Nanobody mutations against a GNAT family acetyltransferase

Target, from Candidatus Methanoplasma termitum: MRFRSMETSVKHDEGRGRFDLYADGKKGGYLTYEIYGGSLDIQHTVVEPEFRGKGLGEILLDAAVKYANKKGLKIVPSCSFAAKKLS

Starting nanobody: EVQLVESGGGLVQPGGSLRLSCTASGMTFSDYIMGWYRQAPGNQRELAATIRSTGIINYADSVKGRFTISRDKNTVYLQMNSLKPEDTAVYYCHLAVPRDGYSYKSYWGQGTQVTVSS

This is the structural model for those sequences.
């Protein structure tokens, strides 16, 4: 049986400082941040257990980094997941 | 259409080495995350190593110091040294590319078996 490619989408709630990740229409995780003094400070990154091992944490982080770059903000990886991935 | 072609799996004794390779044919992306995930029977698939188009690398704690990920153009390599029985798994190449609106498309290889056994 061949593996199928998976389509993911990341929805950005800018007012709440939150990215929600959906994999094949089902919520698979989220990332929260705060903006302070020219920095985007990543607070939490969560991937639901049934969605682990599919690259979703890497995708959430990529979305946050891209947003920070677009806004001219520096990334502060306060959560251990983000600190490890961005070091 | 992007296709991932893996090679390099096999049977090896504990303490041995293997080198996996994965070539992304049809790839024209300048922005991507590429790497290796592994799945042992009865277990959830887990990250082994990833490399971003920027050169940033990430390893699972269980393989740090023993595995080295590298890339050359459209090919990603995983050098696996000091192999242990617990490294036995199917190793899958993974490519994630960003799309408009924070959409991402993931591509997976068919997997290559690595067996570490006496």

The site includes the target's R4–V10 strand, a helix carrying E58, I59, D62 and K66, the loop before it, and a patch around K85. The binder's CDR3 pairs with the strand, CDR1 and CDR2 meet the helix, and framework residues cover the loop. Numbering runs sequentially along each chain rather than following an antibody scheme.

All structures and binding effects here are computed, not measured. Each design mutates the reference, meaning the best binder so far, and is compared with it.

Design 1. R52H and I56D alter CDR2, where R52 forms salt bridges with target E58 and D62 and I56 grazes target K85. The pair is predicted to be harmful, and no reliable pose emerges. Histidine is shorter and mostly neutral, so it may lose the bridges without compensation, while aspartate adds negative charge near an acidic helix.

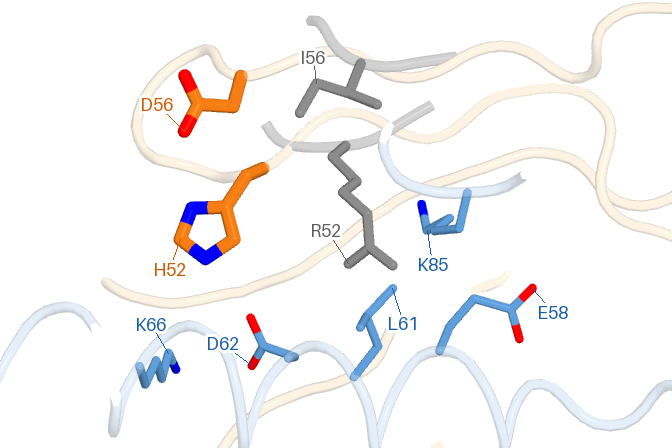
R52H and I56D near target E58, D62 and K85, with old side chains gray, new ones orange and target residues blue. Only one of the repeated predictions is pictured each time, with dashes for its possible hydrogen bonds; the description keeps to bonds found in a majority of the models.

Design 2. N58Y replaces an asparagine that hydrogen-bonds to target E58 and rests against K85. Y104D replaces a CDR3 tyrosine that pairs with the backbone of target T8, packs against V10, I59 and D62, and hydrogen-bonds to D62. The modelled interface deteriorates, leaving the binder's placement uncertain. Aspartate could repel target D62, and tyrosine may crowd binder position 58.

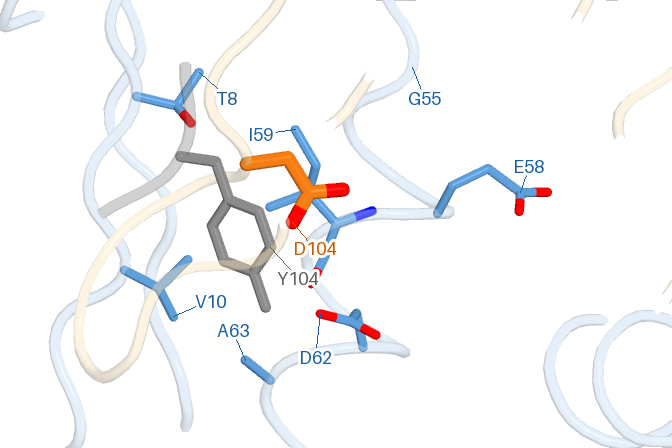
Y104D superposed on the reference pose, with target V10, I59 and D62.

Design 3. Y59F and Y104F each remove a hydroxyl. Binder Y59 has no lasting target contact, whereas Y104 hydrogen-bonds to target D62. Together they are predicted to destabilize the complex, and no pose is trustworthy. Losing that hydrogen bond is a plausible cause, although an indirect effect of Y59F cannot be excluded.

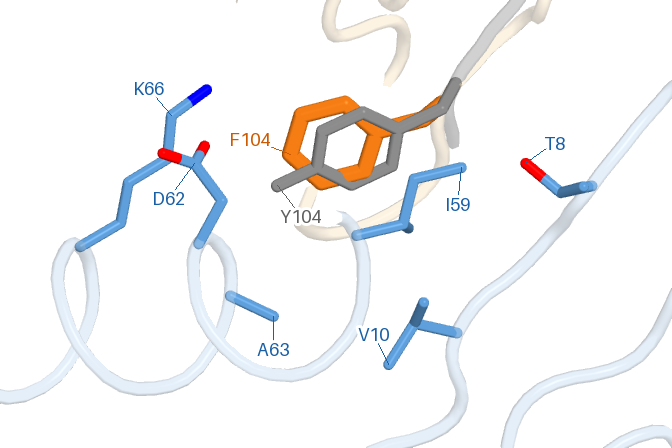
Y104F beside target V10, I59 and D62.

Design 4. I33N changes a CDR1 residue lying against target E58 and D62. This mutation is predicted to be harmful, with no dependable binding geometry. Even acidic side chains have nonpolar stems, which isoleucine probably covers better than a polar amide does.

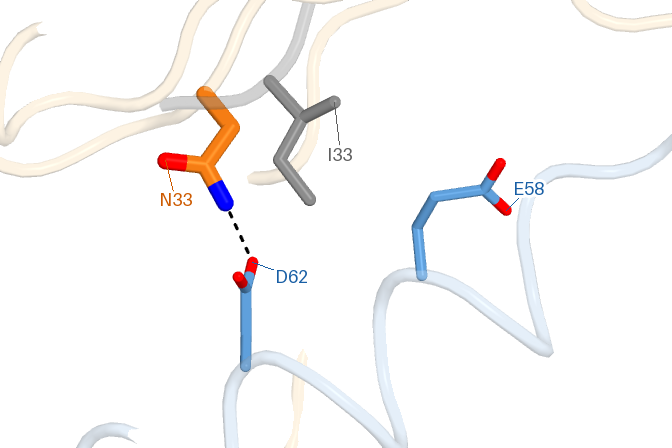
I33N beside target E58 and D62.

Design 5. N58D puts a charge on the binder's hydrogen-bond partner for target E58, and Y104W enlarges the ring between target V10, I59 and D62. The modelled interface deteriorates and the pose becomes uncertain. Either could be responsible: aspartate may repel E58, and tryptophan lacks tyrosine's shape and hydroxyl.

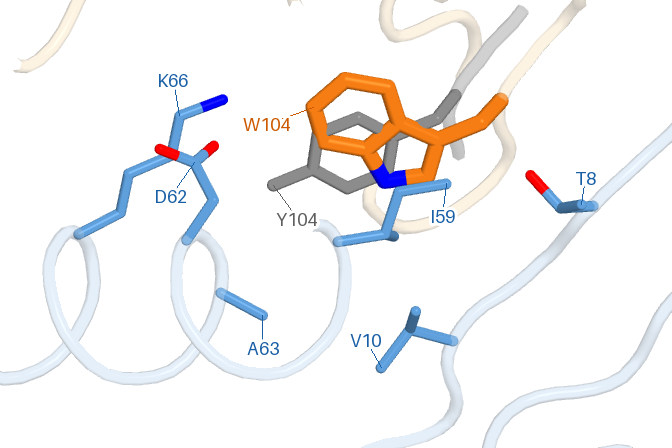
Y104W among target V10, I59, D62 and K66.

Design 6. D31S removes a CDR1 acid that bridges to target K66 but also sits near the like-charged D62. I56L reshapes the light contact with target K85. The combination is predicted to be harmless but brings no gain, so it is not kept. S31 only brushes target K66, and L56 brushes L86. Losing an attraction and a repulsion together may roughly balance out.

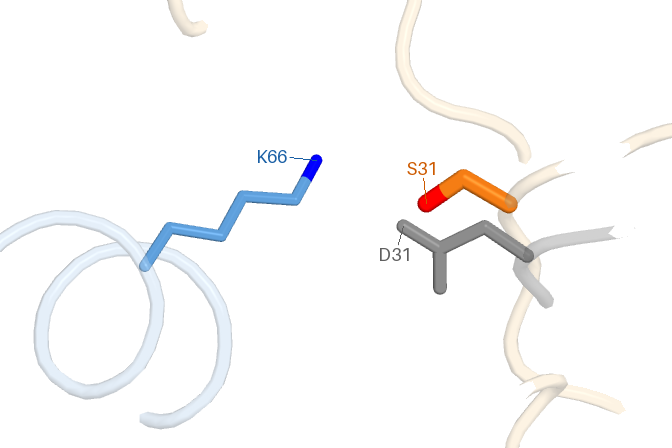
D31S beside target K66.

Design 7. T50H enlarges a CDR2 residue that just reaches target E58. Y102L replaces a CDR3 ring lying against target V10, F19 and A63, at a position whose backbone pairs with V10. The mutations are predicted to destabilize the complex, which has no well-defined pose. Histidine may crowd the helix, or leucine may suit the loop poorly; their effects cannot be separated.

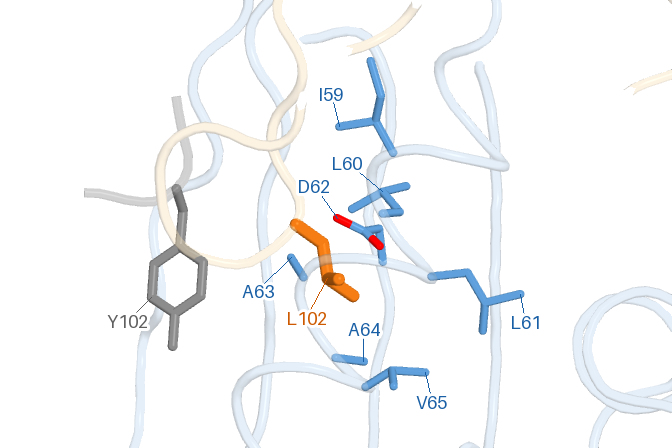
Y102L superposed on the reference pose, with target residues I59 through V65.

Design 8. Y104K alone replaces the tyrosine spanning target T8, V10, I59 and D62. It is predicted to be harmful, and the binder cannot be placed reliably. Lysine could in principle pair with D62, but this spot appears to need a ring and hydroxyl together, consistent with the other mutations here.

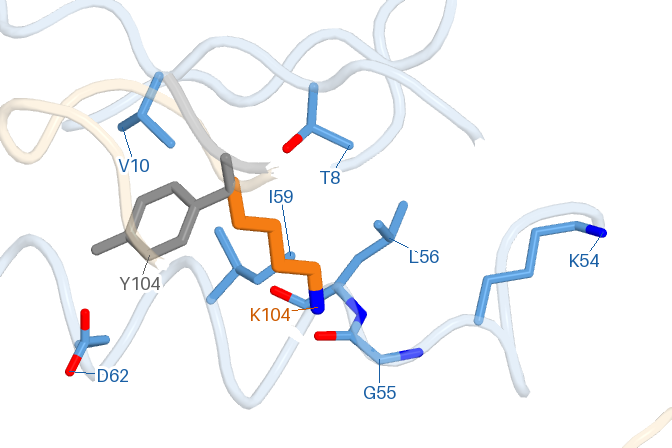
Y104K superposed on the reference pose, with target T8, V10, I59 and D62.

Design 9. R52F removes the binder's salt bridges to target E58 and D62, while S103Y enlarges a residue skimming target E7, T8 and S9. The modelled interface deteriorates, with no credible pose to inspect. Tyrosine might disturb the strand pairing, but this design cannot assign the loss to either mutation.

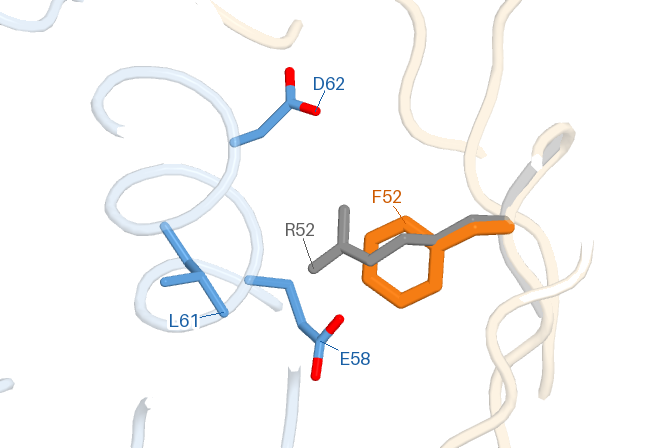
R52F superposed on the reference pose, with target E58, L61 and D62.

Design 10. R52F, again removing those salt bridges, is paired with K105V, which replaces a lysine touching target S5 and bridging to E7. The modelled interface improves, and this becomes the reference. F52 lies against target E58, L61, D62, K85 and L86, and V105 against E7. Binder Y37 and S53 gain hydrogen bonds to target E58 and D62 respectively, while binder Q44 loses its bond to target P49. Nonpolar packing may be compensating for the lost charges, with neighbors satisfying the acids. Neither mutation is isolated, but R52F is evidently not enough to explain design 9.

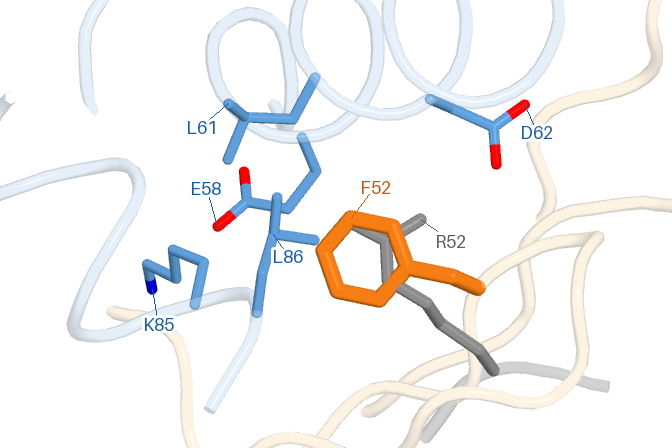
R52F among target E58, L61, D62, K85 and L86.

Design 11. S103K lengthens a residue in slight contact with target T8, S9 and V10. The modelled interface neither improves nor deteriorates, and the reference stands. K103 rests on target S9, while binder Y102 loses contact with target H12 and F19. A flexible side chain seems to fit here without adding much.

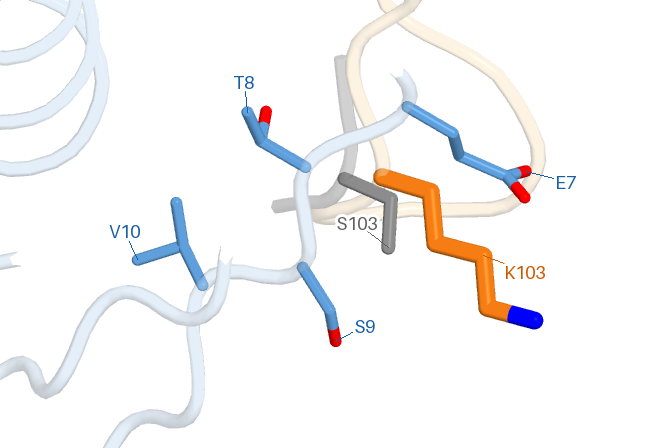
S103K along target E7, T8, S9 and V10.

Design 12. N58S shortens a residue that now hydrogen-bonds to the backbone of target K84 and lies against K85. It is predicted to stabilize the complex greatly and becomes the reference. S58 bonds to the backbone of target K85 instead, keeping its packing there. Binder L47 gains contact with target E58, while binder Y37 and I56 lose theirs with target G53 and L86. The smaller polar group may seat the binder better, though these modest shifts do not fully explain so large a gain.

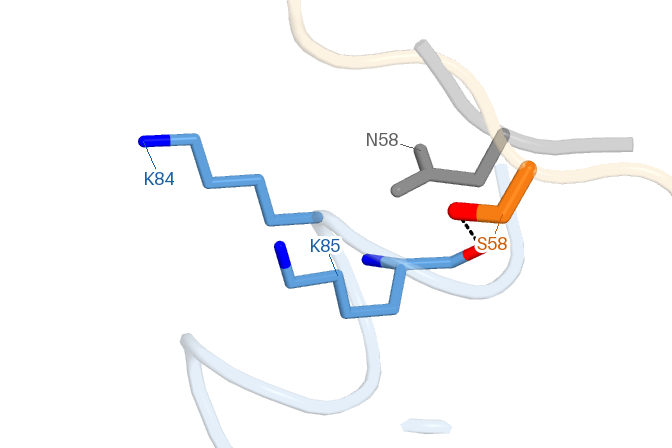
N58S beside target K84 and K85.

Design 13. Y102S removes the ring touching target V10, H12, F19 and A63. It is predicted to be harmless, without a clear benefit, and is not adopted. S102 forms backbone and side-chain hydrogen bonds to the main chain of target V10, and binder Y104 gains packing against V10. Better strand pairing may offset the lost ring.

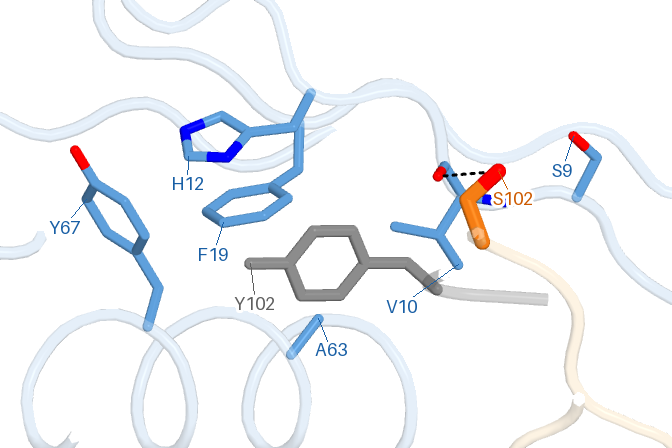
Y102S near target V10, H12, F19 and A63.

Design 14. D31Y removes the salt bridge to target K66, and I33S shrinks a residue now resting on target I59 and D62. The pair is predicted to be very harmful, leaving no reliable pose. Design 4 suggests that losing isoleucine matters, though the bulky Y31 may contribute too.

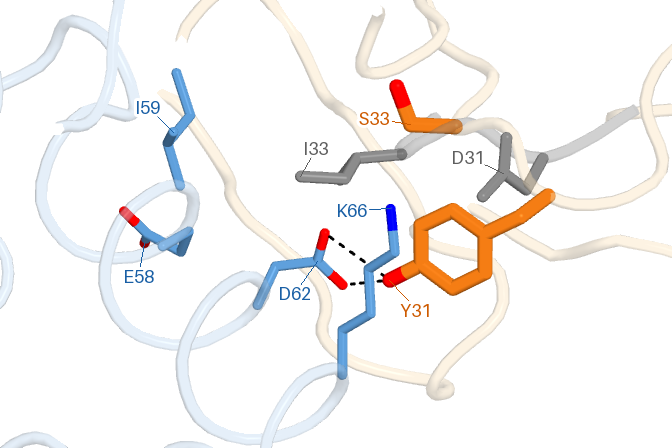
I33S and D31Y near target E58, I59, D62 and K66.

Design 15. S53E replaces a serine whose backbone and side chain hydrogen-bond to target D62, and S58R replaces the serine bonded to target K85. The modelled interface deteriorates sharply. E53 makes no lasting contact, while R58 bridges to target E58 and touches L61 instead of K85. Binder I33, F52 and T54 lose packing against target I59, L86 and V65 respectively. Repulsion from D62, arginine's bulk or both may displace CDR2 despite the new salt bridge.

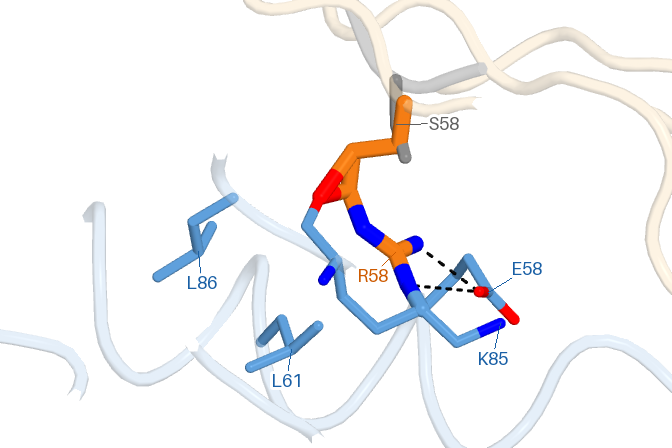
S58R among target E58, L61, K85 and L86.

Design 16. P98A changes a CDR3 proline grazing target K66, and Y102S again removes the ring from target V10, H12, F19 and A63. The pair is predicted to be helpful and is kept. A98 still only grazes K66, S102 pairs with the backbone of target V10, and binder Y104 gains packing on V10 and a hydrogen bond to K66. Since Y102S alone makes little difference, P98A appears to help in this combination, perhaps by letting the loop relax.

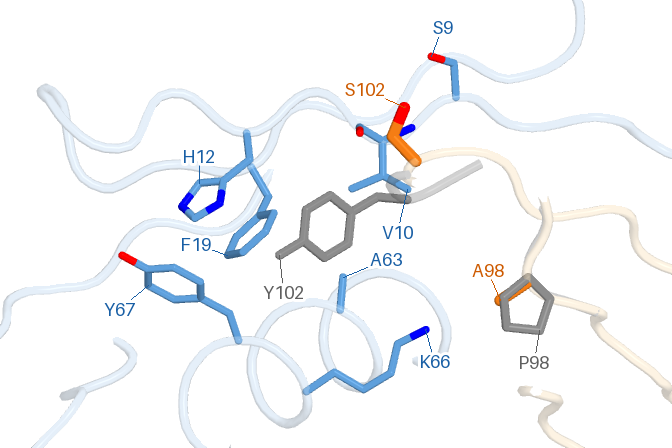
Y102S and P98A near target V10, F19, A63 and K66.

Design 16 is the best overall, carrying R52F, N58S, P98A, Y102S and K105V. It is predicted to bind far better than the starting nanobody, with a confidently modelled interface.

Final nanobody: EVQLVESGGGLVQPGGSLRLSCTASGMTFSDYIMGWYRQAPGNQRELAATIFSTGIISYADSVKGRFTISRDKNTVYLQMNSLKPEDTAVYYCHLAVARDGSSYVSYWGQGTQVTVSS

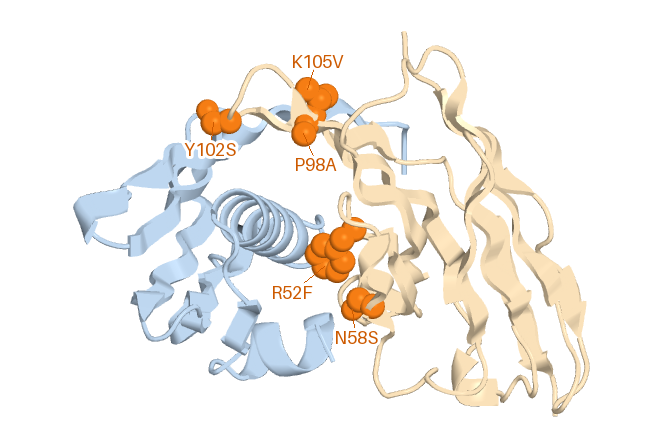
The final complex, with the target pale blue, the binder pale orange and side chains differing from the start as orange spheres.

Along the target's strand, the predictions favor backbone pairing from binder positions 102, 104 and 106 to target V10, T8 and M6. Tyrosine is preferred at 104, where it also covers target I59 and hydrogen-bonds to D62 and K66. Serine suffices at 102 and does best alongside alanine at 98.

Against the helix and the K85 patch, they favor nonpolar packing and neutral hydrogen-bond donors: binder I33, F52 (in combination with V105), Y37 and S53. The clearest single predicted gain is a small serine at binder position 58, bonded to the backbone of target K85.

The predictions argue against replacing binder Y104 or making position 33 polar. With less certainty, since those mutations come in pairs, they also disfavor acids facing target E58 or D62 and bulky residues at binder position 58.